# Nanobody variants against a greasy patch with a polar rim

The binding site on this SCP2 domain-containing protein from Saprospirales poses a mixed chemical problem. Its helices expose methionine, leucine and valine side chains, while the neighbouring surface presents amides, backbone groups and positive charges. A nanobody has to cover the nonpolar part without leaving the polar groups buried and unpaired. All structures and binding effects described here are computational predictions, and none has been measured.

Target sequence: MTTKEVLMNLPKKVSPDAIEGVNTLFHFNLDGDDGENVTVGIKDGVAYSQEGLEGEPTCVVRAKSDNLMKILKGDMNPMMAVLTGKLKISNQGEMLKYAKLFGLM

Starting nanobody: ELQLVESGGGLVQAGGSLTVSCAASGRIFSNDLMGWSRQAPGKERELVAVIFGEPFTSYADTVKGRFTISRDNAKNTLYLQMNSLKPEDTAMYYCAAKLDYDPDKTYWGQGTQVTVSG

Structure prediction before any mutation:
């Protein structure tokens, strides 16, 4: 599976009870300005993914797709990746709140 | 603008313990990621411990179970408690911070030397 395919499948893995009443929207930018983008959101407690950039994000995540895949597989520590700039996050508080839900911690 | 200053390094015998500290020149919030790295002679710098939020901590495999990272946000201070020290732990230890509002910059201290004899 590609990193994009993993992100597109994230909504299937979330517990409905964990996201009841939640509204959040993440943009994942893979491989920079000419790369791929995925939107992963929770709207009124319903998780979804969409190719491209949709809506107004509460958090933007930027990474090389290979690095994000390593993080999602557990082969790279996400907090160490943030500290070294391999994972760039526009809203660390929002990331902290939902990281486990999205498989990023 | 944020400055990080490490202290508490020194010479310690193998099997011993040492705590190093990092004082930050500004306020540190729970959403700010902090960590410790080290660089031994002839080696690349490696991250050994990070702390984030409530408190998510993570450690390199080489120090897991022996090192404990903590912070006191009221004092703007980060700590690394190092137990069961080995000669391989000899390194310059650097404090790092990634501030929530400045995602493109990691702040680093000047380092404190830890030397483990034996």
């Amino acid at each position: 599976m590609t990193t994009k395919e993993v992100l597109m499948n994230l909504p299937k893995k979330v517990s409905p009870d964990a996201i009841e009443g939640v509204n959040t929207l993440f943009h994942f930018n893979l491989d920079g300005d000419d790369g791929e983008n995925v939107t992963v959101g929770i709207k009124d407690g319903v998780a979804y993914s969409q190719e491209g950039l949709e809506g107004e994000p509460t958090c933007v995540v930027r990474a090389k797709s290979d690095n994000l895949m390593k993080i999602l597989k557990g082969d790279m520590n996400p907090m160490m990746a943030v500290l070294t700039g391999k994972l760039k996050i526009s809203n660390q508080g929002e990331m902290l709140k939902y990281a486990k839900l999205f498989g990023l911690m | 603008e944020l400055q990080l200053v490490e202290s508490g390094g020194g010479l310690v015998q193998a099997g011993g313990s040492l705590t190093v500290s990092c004082a930050a020149s500004g306020r540190i919030f729970s959403n700010d990621l902090m960590g410790w790295s080290r660089q031994a002679p002839g080696k690349e710098r490696e991250l050994v411990a990070v702390i984030f939020g409530e408190p998510f901590t993570s450690y390199a495999d080489t120090v897991k179970g022996r090192f404990t990272i903590s912070r006191d946000n009221a004092k703007n201070t980060l700590y690394l408690q190092m137990n069961s020290l080995k000669p391989e732990d000899t390194a310059m230890y650097y404090c790092a911070a990634k501030l929530d509002y400045d995602p493109d910059k990691t702040y680093w201290g000047q380092g404190t030397q830890v030397t483990v004899s034996g």

Numbering runs sequentially along each chain and follows no antibody scheme. Mutations are always in the nanobody, whose binding loops are CDR1, CDR2 and CDR3. Each mutant is compared with the parent sequence, meaning the best design up to that point.

## E54→P + F56→L

Predicted binding is improved by E54→P + F56→L in CDR2, and both mutations are carried forward. Leucine keeps the phenylalanine's contacts with target M79 and L96 and also reaches M105, suggesting that an aliphatic side chain suits this surface. Position 54 has no stable contact before or after, though proline may stiffen the loop. Either mutation could be responsible.

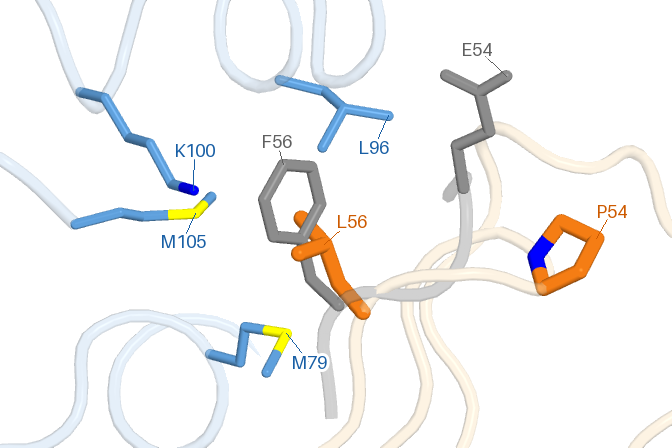
E54→P + F56→L near target M79, L96, K100 and M105, with old side chains in gray, new ones in orange and target residues in blue. In every panel, a dashed line is a polar contact in that particular model; the text counts only contacts that most of the models share.

## D100→S

With D100→S in CDR3, the modelled interface improves, and this mutant becomes the parent sequence. Serine retains the hydrogen bond to the backbone of target Q92 but gives up contact with N91. A plausible explanation is that a neutral hydroxyl costs less to strip of water than a carboxylate.

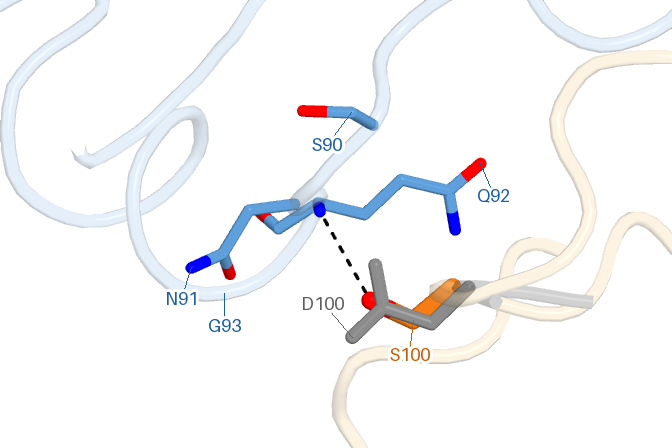
D100→S beside target S90, N91, Q92 and G93.

## F52→I + S100→E

The pair F52→I + S100→E sharply reduces predicted binding. In CDR2, isoleucine stays against target M79 and L96 but loses Q92. Glutamate hydrogen-bonds to the backbone of target Q92 and G93, yet binder P103 leaves target K88 and I89, and binder D104 loses its salt bridge to target R62. The longer, charged side chain may displace CDR3, although its effect is not isolated.

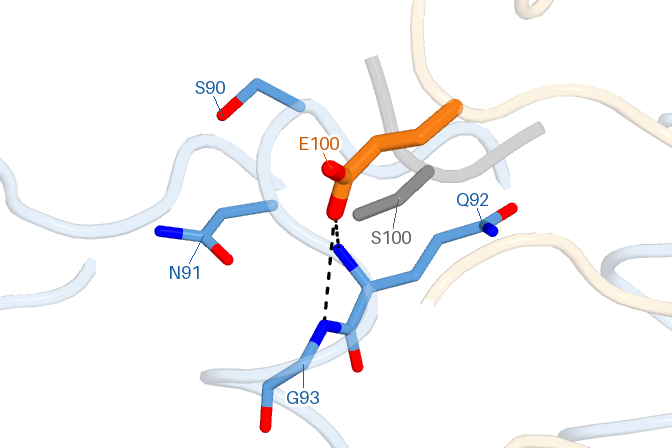
S100→E with target residues S90 through G93.

## L99→T

Predicted binding is reduced by L99→T in CDR3. Both side chains only graze target Q92, so the effect is probably indirect. CDR1 rearranges its hydrogen bonds to that glutamine: the one from the backbone of binder N31 disappears, and others form from D32 and the backbone of L33.

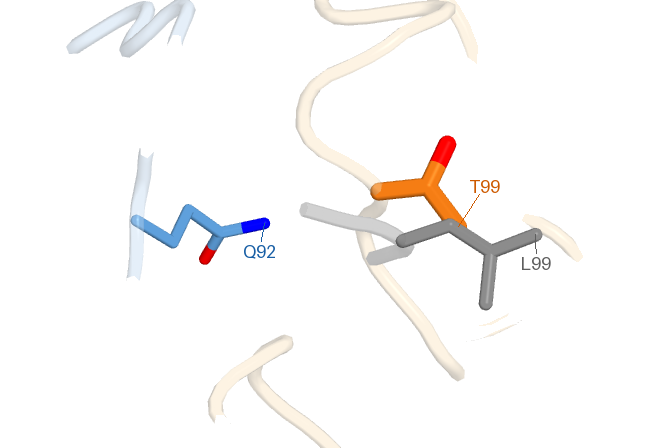
L99→T near target Q92.

## D32→S + L99→I

The modelled interface deteriorates markedly with D32→S + L99→I. Neither position has more than marginal contact with target Q92, before or after. Binder N31 again loses its backbone hydrogen bond, while binder L47 and P103 separate from target T84 and K88, respectively. Isoleucine, like threonine, branches next to the backbone and may alter the loop's shape, but the CDR1 mutation could also contribute.

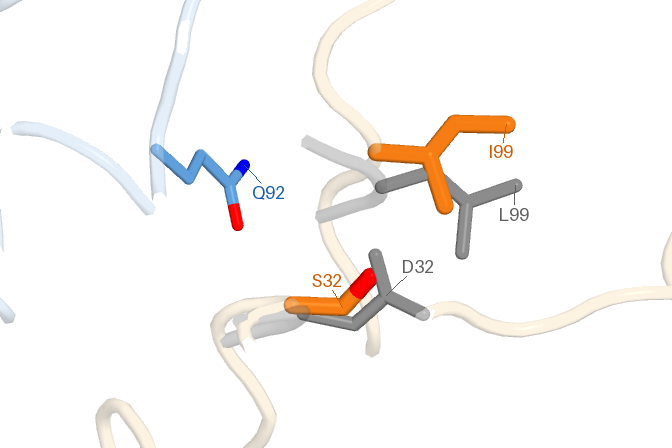
D32→S + L99→I with target Q92.

## F29→S + F52→I

Combining F29→S + F52→I improves predicted binding, and both enter the parent sequence. Position 29 in CDR1 makes no lasting contact in either form. Isoleucine at 52 keeps target M79 and L96 while releasing Q92. Elsewhere, binder P103 gains target S90 and binder L56 loses target L96. These contacts do not clearly explain the gain, but the result points to glutamate as the likelier liability in F52→I + S100→E.

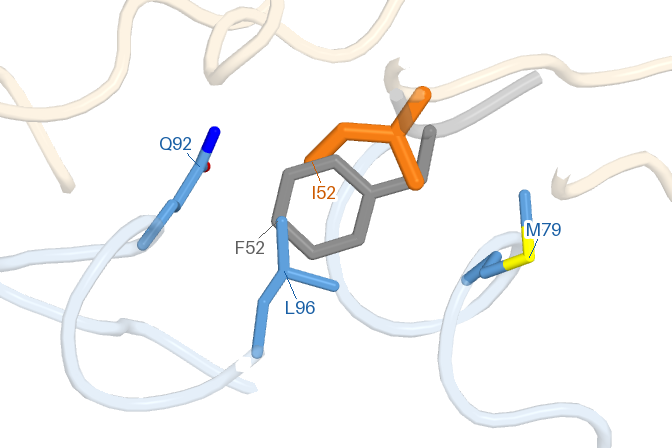
F52→I beside target M79, Q92 and L96.

## L99→V + T106→N

Predicted binding is greatly reduced by L99→V + T106→N in CDR3. The mutant cannot be placed reliably on the target, so its contacts are unknown. In the parent sequence, T106 hydrogen-bonds to the backbone of target L83. Asparagine may miss that geometry, and valine puts another β-branched residue at 99.

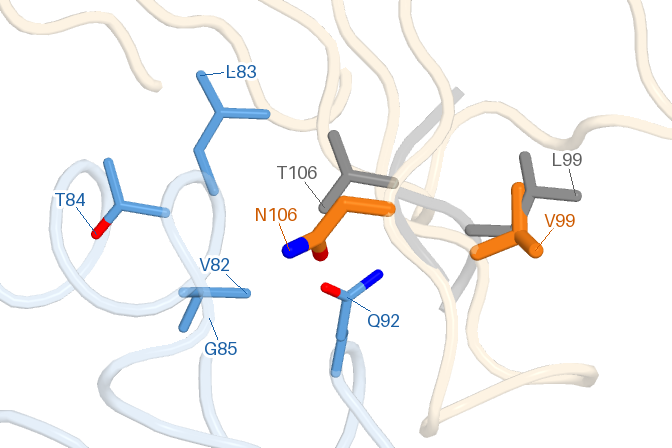
L99→V + T106→N with target V82, L83, T84, G85 and Q92.

## V50→L + T57→L

With V50→L + T57→L in CDR2, the modelled interface deteriorates severely, leaving no dependable binding orientation. In the parent sequence, V50 rests against target M79 and M80, whereas T57 only brushes M79. Leucine may be too large for the space at 50, though the two mutations cannot be separated.

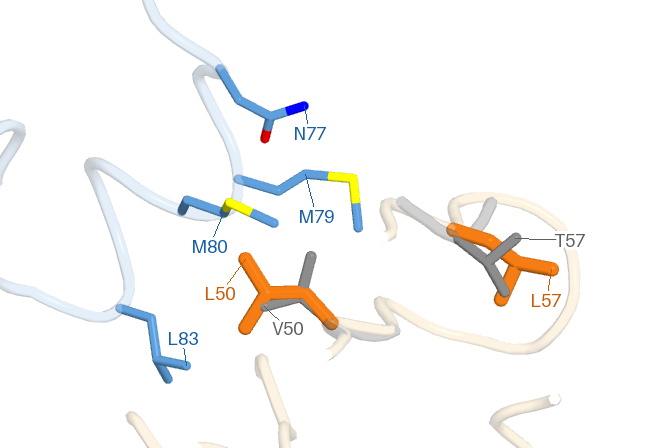
V50→L + T57→L, laid onto the pose of the parent sequence, near target N77, M79, M80 and L83.

## S58→E

The single CDR2 mutation S58→E strongly reduces predicted binding. Glutamate preserves serine's hydrogen bond to target N77 and adds contact with M79 and M105. However, binder L56 loses target M105, and binder S100 loses its backbone pairing with target Q92. Placing a charge against methionines probably costs more than the added contact returns.

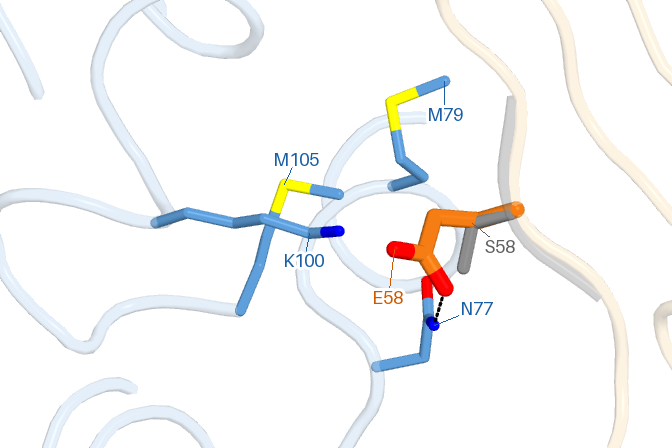
S58→E near target N77, M79, K100 and M105, with the old binder laid onto the new pose.

## L33→Y + K98→V

The modelled interface deteriorates with L33→Y + K98→V. In CDR1, tyrosine keeps target M79 and V82 but trades L83 for Q92. In CDR3, valine touches target V82 and L83 but lacks the hydrogen bond that the lysine's backbone makes to Q92. Binder N31 also loses target Q92 and G93, so weaker anchoring at the polar rim is a likely cause.

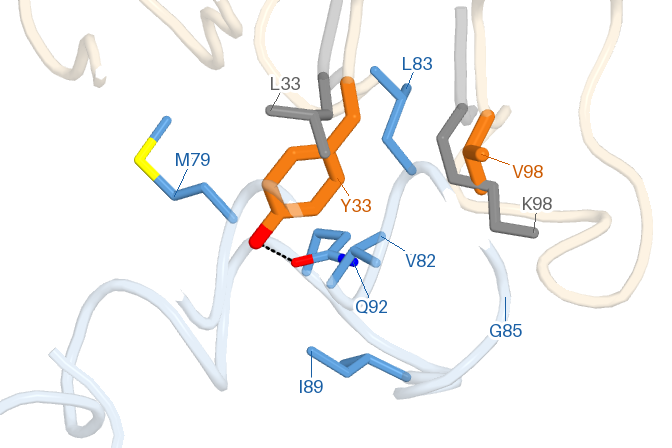
L33→Y + K98→V among target M79, V82, L83 and Q92.

## L99→R + S100→N

Predicted binding is improved by L99→R + S100→N, and the pair is carried forward. Asparagine maintains the backbone pairing with target Q92, lies against that residue and hydrogen-bonds to the backbone of both Q92 and G93. Binder K98 also gains target L83. Arginine, like leucine, hardly meets the target. The neutral amide offers the more visible explanation, but arginine may help indirectly.

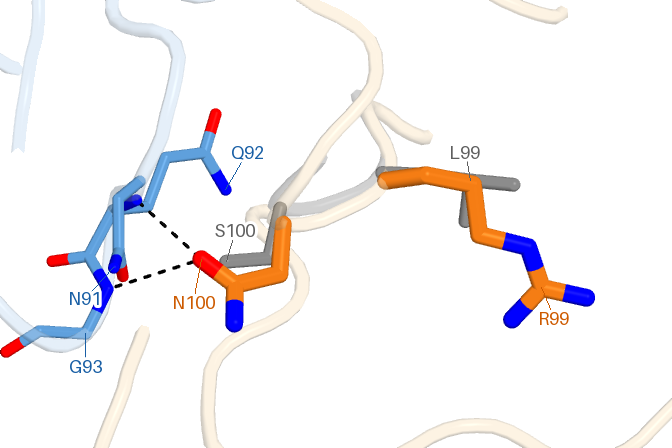
L99→R + S100→N beside target N91, Q92 and G93.

## L33→W + N100→S

With L33→W + N100→S, predicted binding is greatly reduced, and no trustworthy pose emerges. Serine at 100 is tolerated in earlier parent sequences, which casts suspicion on tryptophan. Its rigid rings probably cannot fit where leucine meets target M79, V82 and L83.

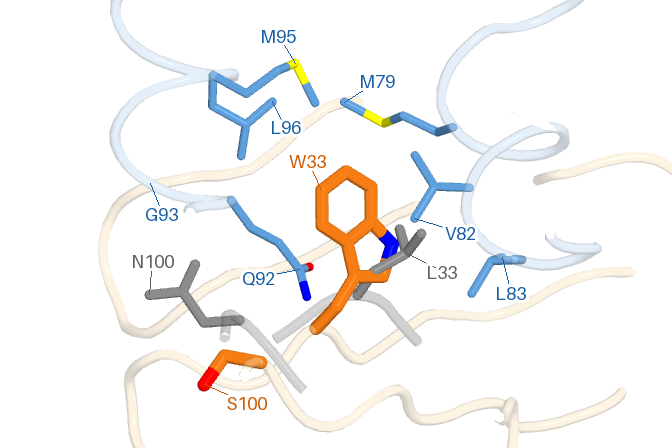
L33→W + N100→S with target M79, V82, L83, Q92 and G93.

## N31→V + K98→S

The pair N31→V + K98→S makes the modelled interface deteriorate sharply. Valine at 31 preserves the backbone hydrogen bond to target Q92 and the contact with G93. Serine at 98 hydrogen-bonds to target Q92 but leaves V82 and L83, and binder A96 loses L83 too. This suggests that lysine's long hydrocarbon stem provides useful nonpolar cover, although a cost from valine is not excluded.

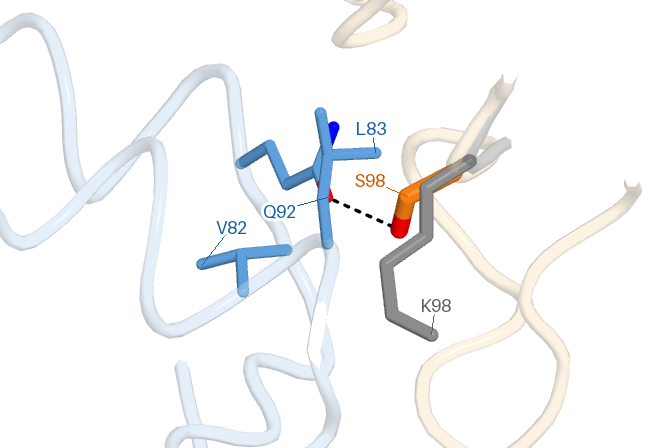
K98→S beside target V82, L83 and Q92.

## I52→F + N100→T

Predicted binding is reduced by I52→F + N100→T. Phenylalanine adds contact with target Q92 and M105, while binder L56 shifts from target M105 to L96. Threonine keeps the backbone pairing with target Q92 but lacks asparagine's further hydrogen bonds to the Q92 and G93 backbone. That loss may outweigh the extra packing.

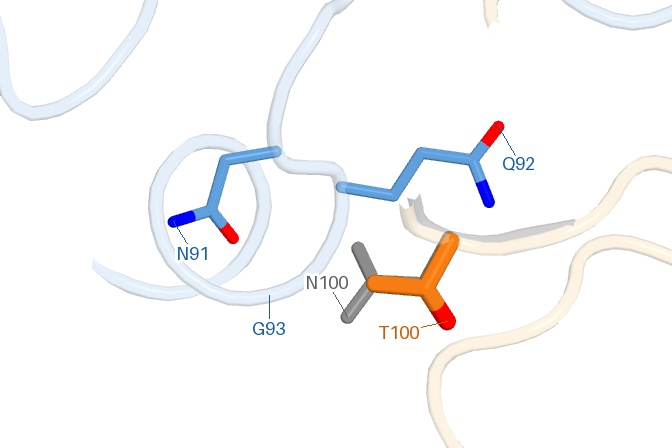
N100→T near target N91, Q92 and G93.

## N100→S + P103→A

With N100→S + P103→A, the modelled interface deteriorates. Serine retains the hydrogen bonds to target Q92 and G93 but no longer packs against Q92. Alanine holds target K88 and I89 while losing S90. Smaller side chains and the loss of proline's rigidity could each loosen the fit of CDR3.

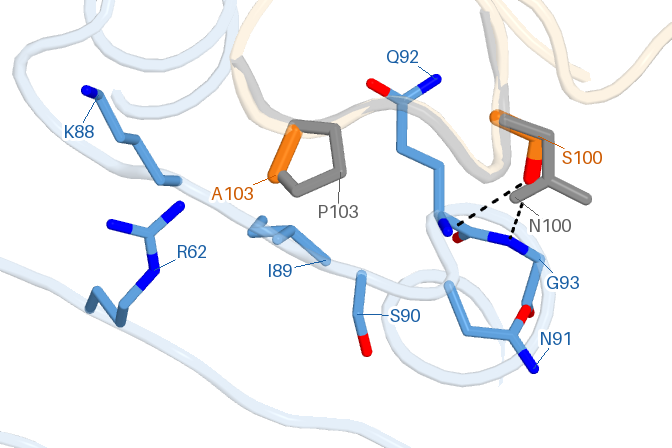
N100→S + P103→A alongside target R62 and residues K88 through G93.

## V50→F + T57→H

Predicted binding is strongly reduced by V50→F + T57→H. Phenylalanine keeps target M79 but meets L96 and M105 in place of M80, and histidine makes no stable contact. The nanobody shifts, pulling its N31 away from target Q92 and G93 and its L33 away from target V82. As with leucine, excess bulk at 50 is a plausible cause, though position 57 changes in both mutants.

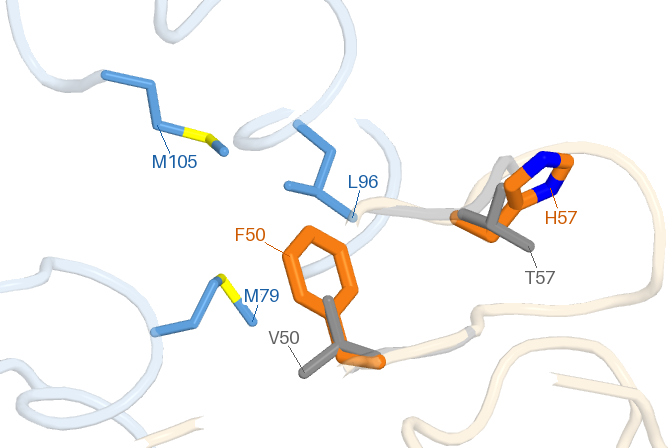
V50→F + T57→H near target M79, L96 and M105, with the old binder laid onto the new pose.

## Y101→A

The modelled interface deteriorates greatly with Y101→A in CDR3. Tyrosine lies against target N91, whereas alanine has no persistent contact. The pose moves, and CDR1 contacts with target V82, Q92 and G93 are lost. The ring appears to help set the nanobody's orientation despite its small footprint.

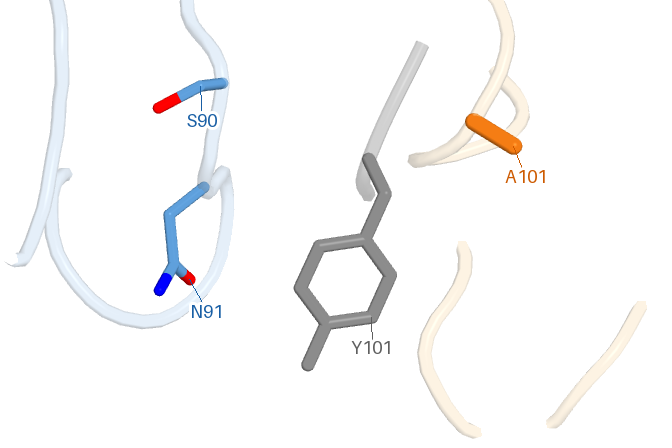
Y101→A beside target S90 and N91.

## R99→Y

R99→Y markedly reduces predicted binding. Both residues only skim target Q92, so direct contacts do not explain the result. The nanobody nevertheless changes position, with losses at its N31 and L33, consistent with residue 99 influencing loop conformation.

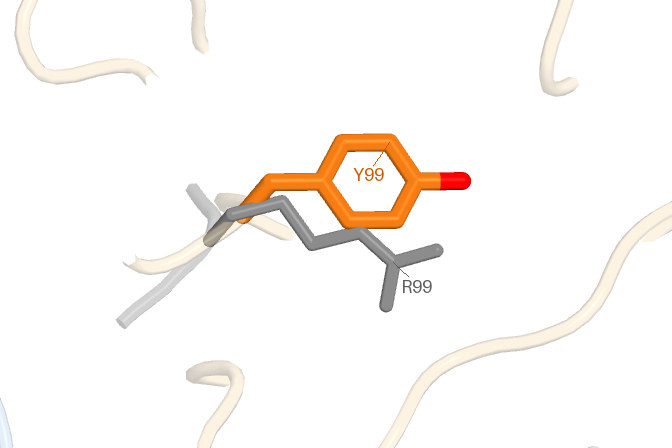
R99→Y, with no target residue close enough to be drawn.

## S58→R

Predicted binding is reduced by S58→R. Arginine abandons serine's hydrogen bond to target N77, bonds to the backbone of L96 and lies against L96 and M105. The pose shifts and CDR1 contacts are again lost. Since long side chains of either charge fare worse here, size may matter more than the sign of the charge.

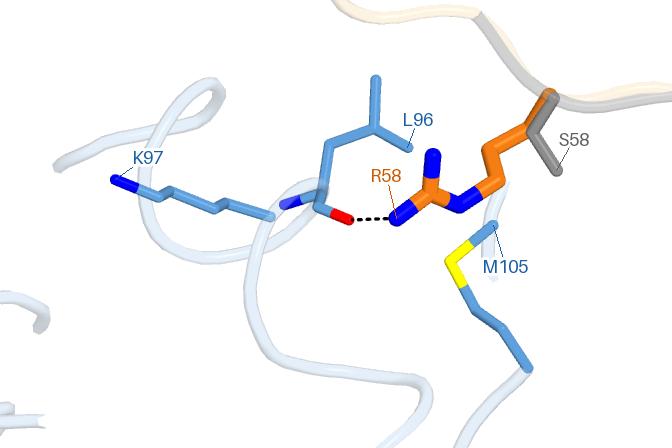
S58→R near target L96, K97 and M105, with the old binder laid onto the new pose.

## F29→S + F52→I + E54→P + F56→L + L99→R + D100→N

The best design overall carries these mutations relative to the start. Its predicted binding is greatly improved, and its interface is modelled with confidence.

Final nanobody: ELQLVESGGGLVQAGGSLTVSCAASGRISSNDLMGWSRQAPGKERELVAVIIGPPLTSYADTVKGRFTISRDNAKNTLYLQMNSLKPEDTAMYYCAAKRNYDPDKTYWGQGTQVTVSG

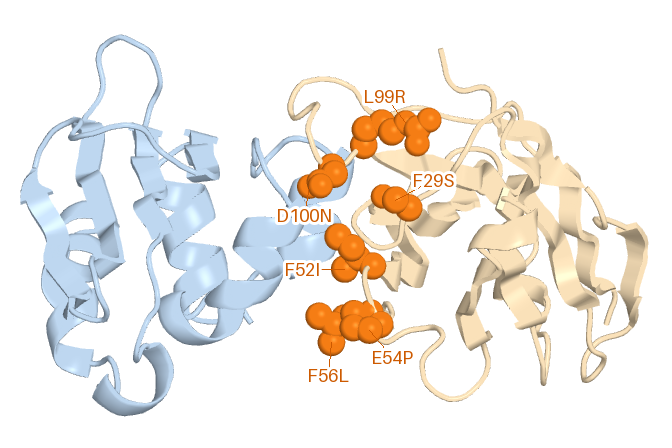
The whole final complex, with the target in pale blue, the binder in pale orange and side chains that differ from the start as orange spheres.

## What the predictions favor

On the nonpolar patch, the predictions favor small and medium aliphatic side chains. Binder L33, V50, A96 and framework L47 together cover target M79, M80, V82 and L83, helped by the stem of binder K98. Binder I52 and L56 extend that cover to target L96 and M105.

At the rim, they favor compact, neutral hydrogen-bonding residues: binder S58 for target N77, and binder N100 for the backbone of target Q92 and G93. The backbones of binder N31 and K98 also hold target Q92, and binder T106 bonds to the backbone of target L83. Binder Y101 and P103 supply rings that rest on the target's K88–N91 loop, while the acidic binder D104 pairs with target R62 and K88.

The predictions disfavor long charged residues at 58, removal of the ring at 101, and threonine or tyrosine at 99. Paired mutations also argue, less directly, against extra bulk at 33 or 50, short side chains at 98, other β-branched residues at 99 and glutamate at 100. New local contacts tend not to help when they come at the expense of the CDR1 and CDR3 hold around target Q92.